Student: How does a nanobody grip a site where an exposed loop mixes acidic side chains, bare backbone groups and prolines, with hydrophobic residues alongside? The target is a Sphingomonas nucleotidyltransferase, or possibly one domain of it.

Target: MLTSDLRETLVMTVDAMRDAQDPWWVISSAAVALHGVTPIEVGDVDVLMSVVDARRLMDRLGVVPIEDGASPMFRSMLFGRWETPPLVVEIMAGV

Starting nanobody: QVQLVESGGGLVQAGGSLRLSCAASGFTDGIKTMRWYRQAPGKEREWVAAIEVPSGTIYYADSVKGRFTISRDNAKNTVYLQMNSLKPEDTAVYYCNVLVALPGRRSENYWGQGTQVTVSA

Co-folded model of the target and the binder:
């Protein structure tokens, strides 16, 4: 069942992705935790997207990106937190 | 030294209007977002509206869209909530919230003490 905060946050997220050129997904906090960036609060909205789209989005939103080299199979991991919505939107790229 | 002071709450009949103000003092810069929340008795605090300070982008909860208007006076670091067509279910303590960027990619929320809005049938 979607809470009001989750619904409002998802609406804002969809709008924010209007310029995305590549596929993107809302994913669970468990999937994000596999990349070892930070703990994810219950009730966050987690988004996986391309590095190019993520840089453009974070620049537009004023979110400071965090880059992390995760493994030999990934060149870099890009992570950011958009805290304007009722729930935090966590952005991850470079899987 | 840092303070948020809400004002403008009160008792109003259904269909009426109120304008809330939140004066933010002691902030030099780093404000990212100014928001309004509300909490009715026995319920969790819920988000109402937000304005992103650098961009001016505005967001509303569905329950208030079209009835409430958030605005900001940049010169005074004051945010307003114009509440029109008030309903009894809008009865709550309304809180101002400010999100501030801190060094090290951290941020911090600051909250006011709240102002009571009561809408009678």
């Amino acid at each position: 069942m979607l809470t009001s905060d989750l619904r409002e946050t998802l609406v804002m997220t969809v709008d924010a992705m209007r310029d995305a050129q590549d596929p993107w997904w809302v994913i669970s906090s468990a999937a994000v935790a596999l990349h070892g960036v930070t703990p994810i609060e219950v009730g966050d909205v987690d988004v996986l997207m391309s590095v190019v789209d993520a840089r453009r989005l974070m620049d537009r939103l004023g979110v400071v990106p965090i880059e992390d080299g995760a493994s030999p199979m990934f060149r870099s991991m890009l992570f950011g937190r958009w805290e304007t919505p009722p729930l935090v939107v966590e952005i991850m790229a470079g899987v | 030294q840092v303070q948020l002071v809400e004002s403008g709450g009160g008792l109003v009949q259904a269909g009426g209007s109120l304008r809330l103000s939140c004066a933010a003092s002691g902030f030099t810069d780093g404000i990212k977002t100014m928001r309004w929340y509300r909490q009715a008795p026995g319920k969790e605090r819920e988000w109402v509206a937000a304005i992103e300070v650098p961009s001016g982008t505005i967001y509303y909860a569905d329950s208030v869209k079209g009835r409430f208007t958030i605005s900001r006076d940049n010169a005074k670091n004051t945010v307003y909530l114009q509440m029109n067509s008030l309903k009894p279910e809008d009865t709550a303590v309304y809180y101002c919230n400010v999100l501030v960027a801190l060094p090290g990619r951290r941020s911090e929320n600051y909250w006011g003490q709240g102002t009571q809005v009561t809408v009678s049938a």

Tutor: It has to replace the water around the polar groups with hydrogen bonds while covering the nonpolar surface. All structures and effects here are computed by comparing predicted interfaces, not measured. Numbering is sequential along each chain, without an antibody scheme. The starting design sits on the target's loop from Glu83 to Pro86, the adjoining strand at Trp82, and a helix bearing Glu8 and Met12.

Student: How would L99I/P103R, in CDR3, change the interaction?

Tutor: It is predicted to strengthen it, so this variant becomes the parent sequence. Ile99 lies against the target's Glu83, as leucine does, and position 103 makes no lasting contact either way. The gains appear elsewhere: binder Arg35 hydrogen-bonds to the target's Pro85 backbone, and binder Asp62 forms a salt bridge with target Arg7. The effect may be indirect, and neither substitution can be credited alone.

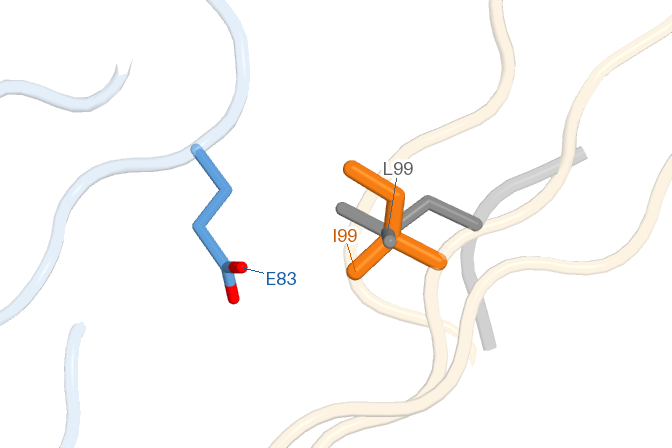
L99I beside target Glu83, with the old side chain gray, the new one orange and the target blue. The close-ups each come from a single predicted structure, whose polar contacts are dashed; a bond that most other predictions lack is treated as absent in the text.

Student: Should K32T/N109Y be avoided?

Tutor: No, it boosts predicted binding, and both substitutions carry forward. In CDR1, Lys32 by now only grazes the target's Gly62, and threonine makes no steady contact. In CDR3, Tyr109 packs against and hydrogen-bonds to target Glu83, which asparagine does not engage, plausibly because tyrosine reaches farther. The binder's framework Trp47 also leaves target Glu8, gaining Pro85 and a hydrogen bond to the Thr84 backbone.

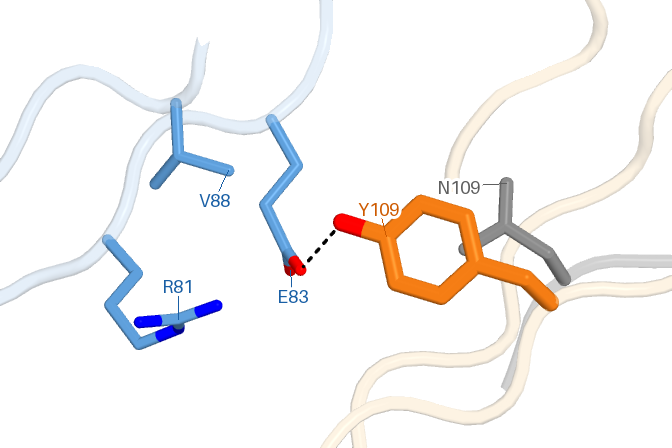
N109Y with target Arg81, Glu83 and Val88.

Student: Predict the direction in which Y59S/S107N shifts affinity.

Tutor: Downward; predicted affinity drops sharply, with no reliable binding pose. In the parent sequence, CDR2's Tyr59 covers the target's Met12, Trp82 and Thr84, while CDR3's Ser107 hydrogen-bonds to Glu83. Serine cannot fill a ring's space, and asparagine may misplace that bond.

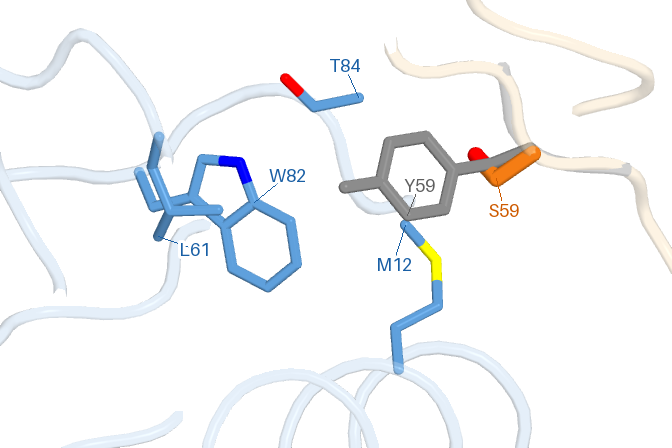
Y59S overlaid on the parent pose, with target Met12, Leu61, Trp82 and Thr84.

Student: In your opinion, does P54A/T57G push affinity up or down?

Tutor: Up, in the prediction, making this the new parent sequence. Neither CDR2 position touches the target steadily before or after, but the neighboring Ser55 now rests on target Leu61. A more flexible loop may settle closer, though that is an inference.

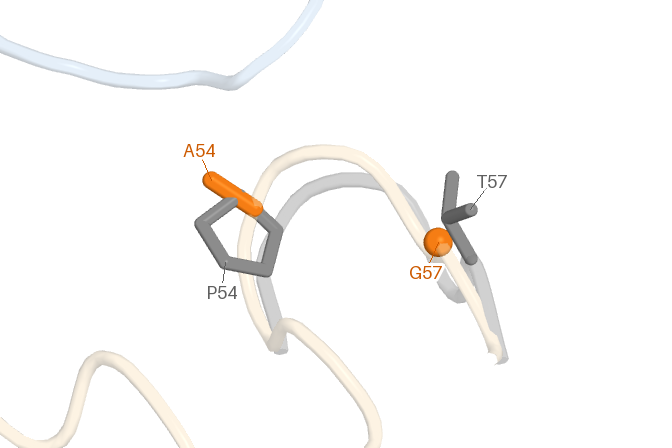
P54A/T57G, with no target residue near enough to draw.

Student: How would G30P/S55N affect the interaction?

Tutor: It likely wouldn't change it, so the parent sequence stays. Position 30, in CDR1, remains without a steady contact. Asn55 exchanges serine's packing on target Leu61 for hydrogen bonds to the Arg60 and Leu61 backbone, apparently an even trade.

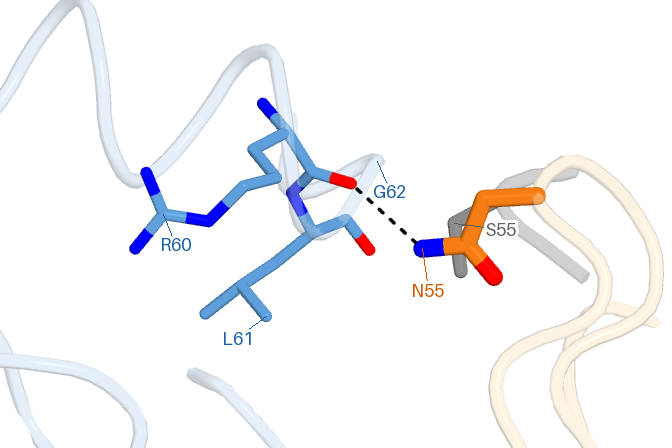
S55N with target Arg60, Leu61 and Gly62.

Student: Should Y59V/Y109V be avoided?

Tutor: Yes, predicted binding falls steeply, and no convincing pose remains. Valine is hydrophobic, but probably too short to span the target's Met12, Trp82 and Thr84 as Tyr59 does. It also lacks the hydroxyl that Tyr109 offers Glu83.

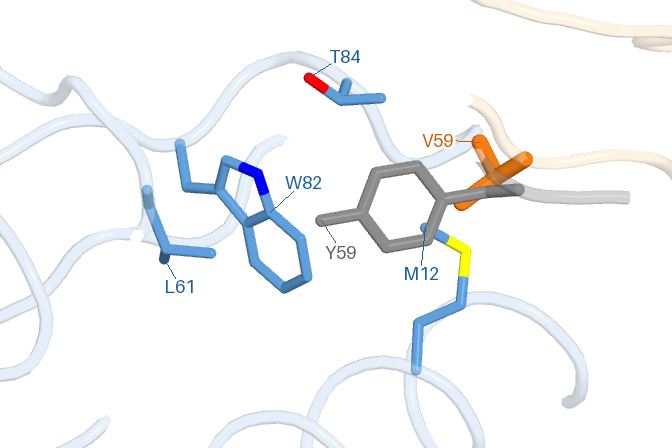
Y59V with target Met12, Leu61, Trp82 and Thr84.

Student: Which way does E52D/I99Y shift affinity?

Tutor: Far downward, as modelled, leaving the binder's placement uncertain. CDR2's Glu52 hydrogen-bonds to the target's Trp82 and Thr84 and packs against the latter. Aspartate keeps the charge but is one carbon shorter, so it may not reach. Tyrosine could also crowd the spot where Ile99 meets Glu83.

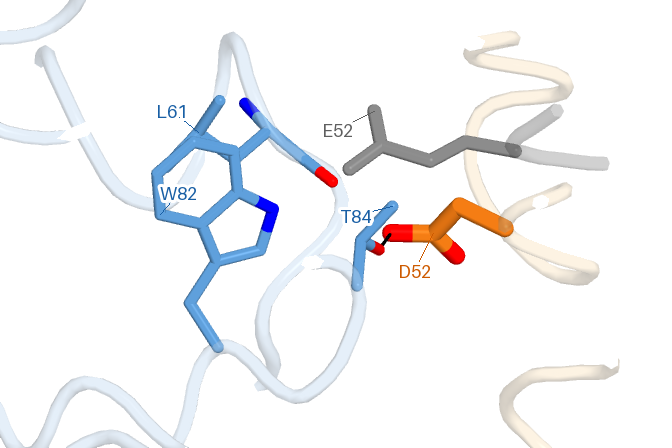
E52D with target Leu61, Trp82 and Thr84.

Student: Does I99K/R105L push affinity up or down?

Tutor: Down, by a wide predicted margin, with no dependable pose. Lysine might seem a natural partner for target Glu83, but it gives up Ile99's compact packing and is costly to strip of water. CDR3's Arg105 only brushes the target's Ile66 and Arg81, so its contacts explain little.

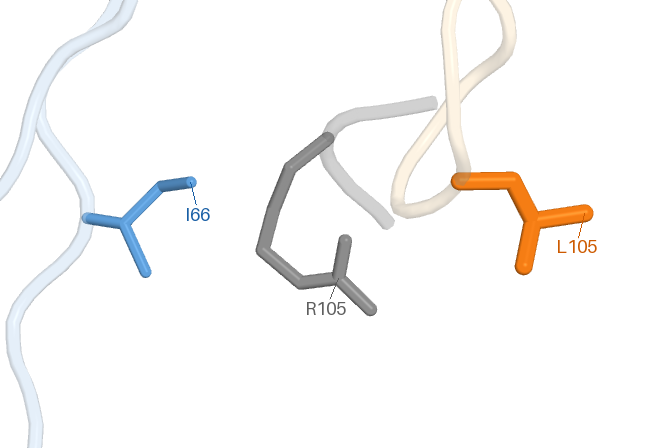
R105L overlaid on the parent pose, with target Ile66.

Student: What would R35H/E52M do to the interaction?

Tutor: It is expected to weaken it greatly, and no clear pose emerges. The binder's Arg35, in CDR1, donates hydrogen bonds to the backbone of target Glu83 and Pro85, a span histidine probably cannot bridge. Methionine approximates Glu52's length but lacks the carboxylate that bonds to Trp82 and Thr84.

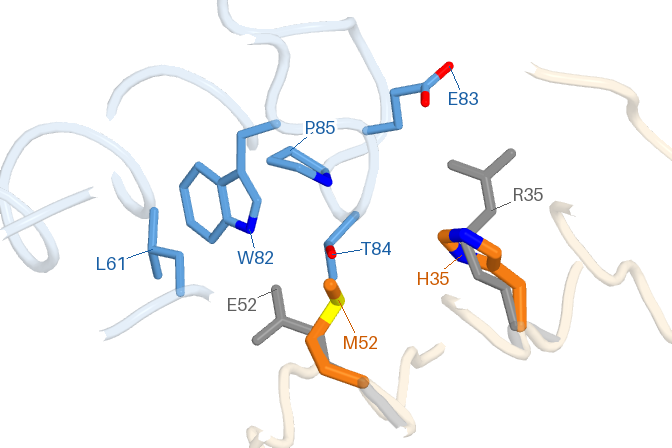
R35H/E52M overlaid on the parent pose, with target Leu61, Trp82, Glu83, Thr84 and Pro85.

Student: Is T33L/Y109R one to avoid?

Tutor: Yes, modelled binding drops heavily, and the nanobody docks differently. CDR1's Thr33 sits on target Thr84, whereas Leu33 meets Met12 and Pro86. Arg109 replaces tyrosine's bond to Glu83 with a salt bridge to target Asp5 and a hydrogen bond to the Pro86 backbone. These new contacts evidently don't make up for the original fit.

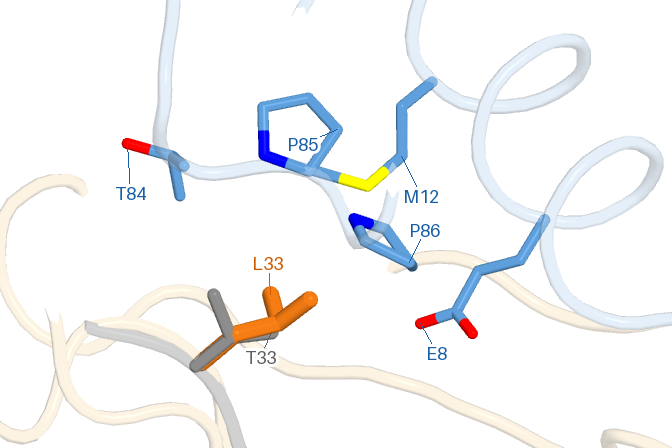
T33L with the two binders overlaid, showing target Glu8, Met12, Thr84, Pro85 and Pro86.

Student: Predict the direction of the shift for E52H/S55I.

Tutor: Downward; affinity likely falls a long way. Both new side chains lie against the target's Gly62, giving up Glu52's bonds to Trp82 and Thr84 and Ser55's contact with Leu61. Binder Trp47 also loses its hold on Thr84 and Pro85, suggesting that the disturbance spreads along the interface.

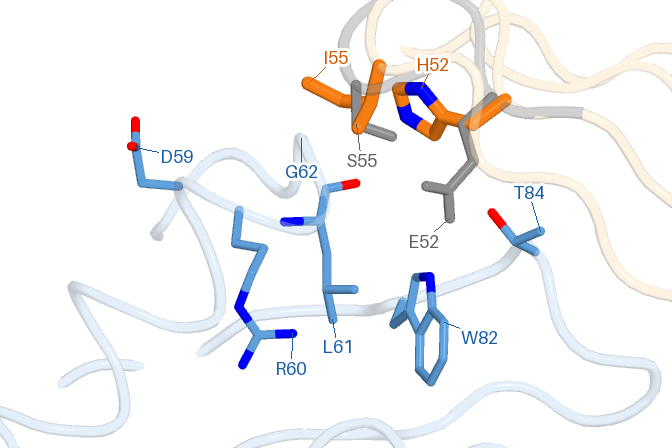
E52H/S55I with target Asp59, Arg60, Leu61, Gly62, Trp82 and Thr84.

Student: What is your view of R35L/Y59A: up or down?

Tutor: Down, and the predicted loss is large, with no trustworthy pose. Leucine's side chain cannot form Arg35's hydrogen bonds to the target backbone, and alanine would leave Met12 and Trp82 largely uncovered. Either could be enough.

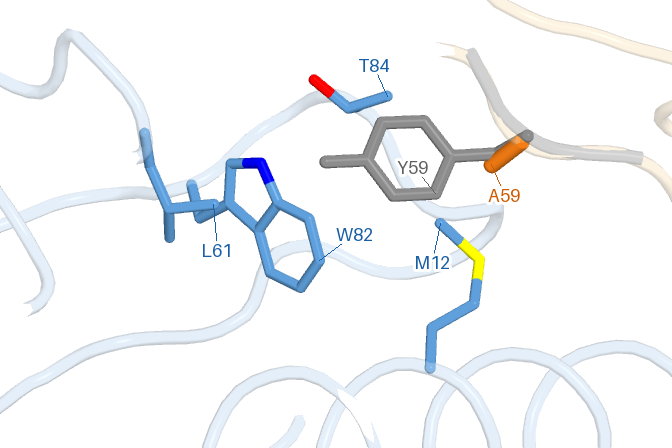
Y59A overlaid on the parent pose, with target Met12, Leu61, Trp82 and Thr84.

Student: How would S55D/I99R alter the interaction?

Tutor: It would probably weaken it severely; the binder finds no settled position. Asp55 would bring a negative charge near the backbone carbonyls around target Leu61, where serine packs. Arginine, like lysine, may fit poorly where Ile99 lies against Glu83, despite the opposite charges.

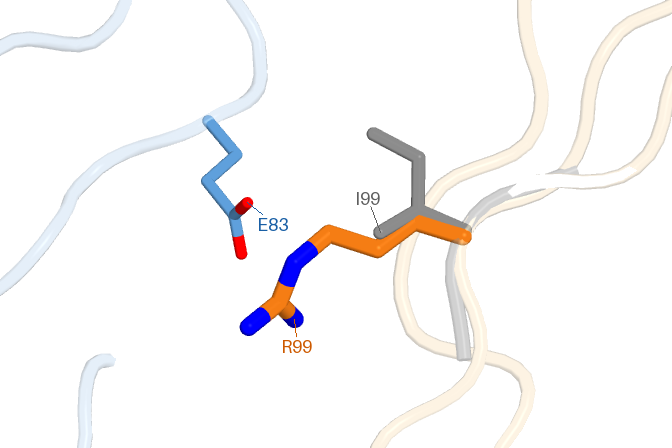
I99R overlaid on the parent pose, with target Glu83.

Student: Should A50Y/Y59E be avoided?

Tutor: Yes, computed binding is much weaker, in a different pose. CDR2's Ala50 only skims target Thr84, while Tyr50 packs against Glu83 and Thr84. Glu59, however, abandons tyrosine's patch on Met12, Trp82 and Thr84 and scarcely reaches Gly62. A ring at position 50 doesn't appear to compensate.

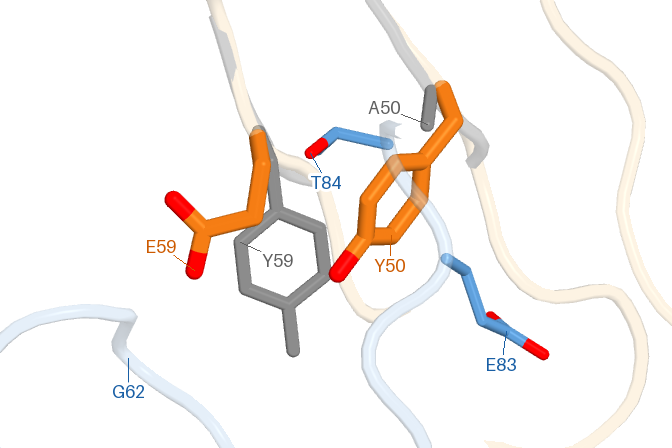
A50Y/Y59E with the two binders overlaid, showing target Gly62, Glu83 and Thr84.

Student: In which direction does R35T/E52Q move affinity?

Tutor: Steeply downward in the prediction, without a credible pose. Threonine is probably too short for Arg35's bonds to the target backbone. Glutamine keeps Glu52's shape but turns an acceptor into a donor, which may not suit target Trp82 and Thr84.

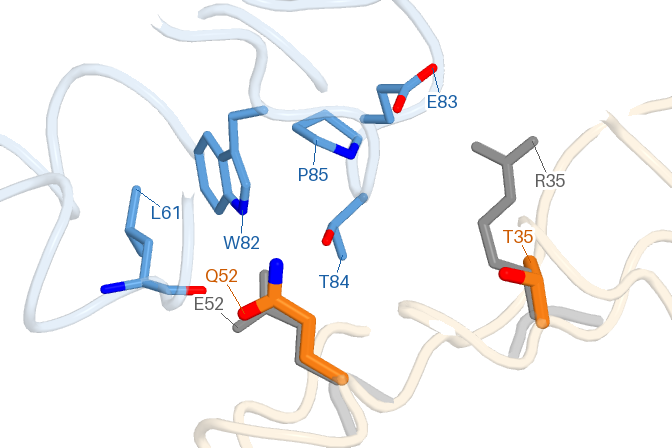
R35T/E52Q overlaid on the parent pose, with target Leu61, Trp82, Glu83, Thr84 and Pro85.

Student: Would you say S55F/Y59Q pushes affinity up or down?

Tutor: Down; predicted binding is far poorer, and the pose is unresolved. Phenylalanine may be too bulky where Ser55 meets target Leu61, and glutamine lacks Tyr59's flat face for Met12 and Trp82.

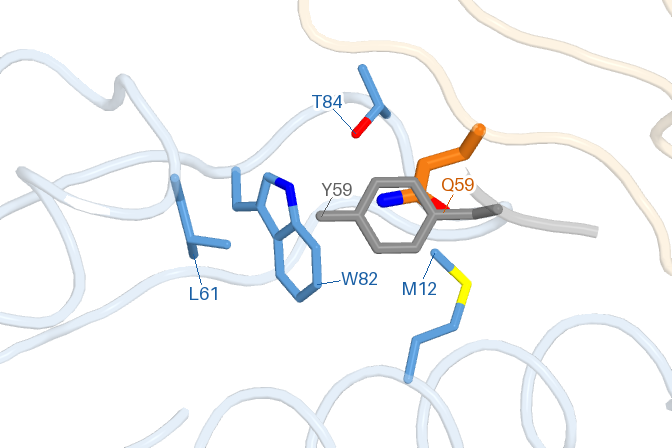
S55F/Y59Q at position 59, with target Met12, Leu61, Trp82 and Thr84.

Student: Which design is best overall?

Tutor: The one carrying K32T/P54A/T57G/L99I/P103R/N109Y. It is predicted to bind far better than the starting design, with a confidently modelled interface.

Final design: QVQLVESGGGLVQAGGSLRLSCAASGFTDGITTMRWYRQAPGKEREWVAAIEVASGGIYYADSVKGRFTISRDNAKNTVYLQMNSLKPEDTAVYYCNVIVALRGRRSEYYWGQGTQVTVSA

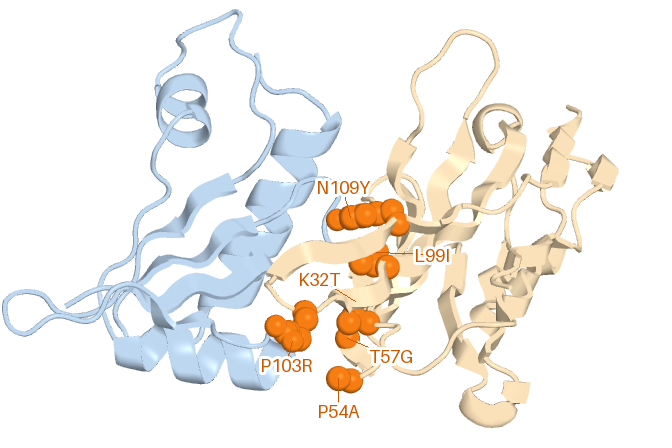
The final complex, with the target pale blue, the binder pale orange and the substituted side chains as orange spheres.

Student: So what does this target want from a binder?

Tutor: The predictions favor close, mostly polar recognition of its loop. The binder's Arg35 supplies long-reaching donors to the backbone, Glu52 bonds to target Trp82 and Thr84, and Thr33 rests on Thr84. Target Glu83 is met by the hydroxyls of binder Ser107 and Tyr109, with compact, hydrophobic Ile99 alongside. Binder Tyr59 and Trp47 provide aromatic cover, the first for target Met12 and Trp82, the second for Met12, Pro85 and Pro86. In CDR2, they favor small residues at 54 and 57, and serine or asparagine at 55.

They disfavor variants that replace binder Arg35, Glu52 or Tyr59, remove the tyrosine at 109, or put bulk or charge at 55 or 99. Because every substitution comes paired with another, these are patterns across variants, and no single position's contribution is isolated.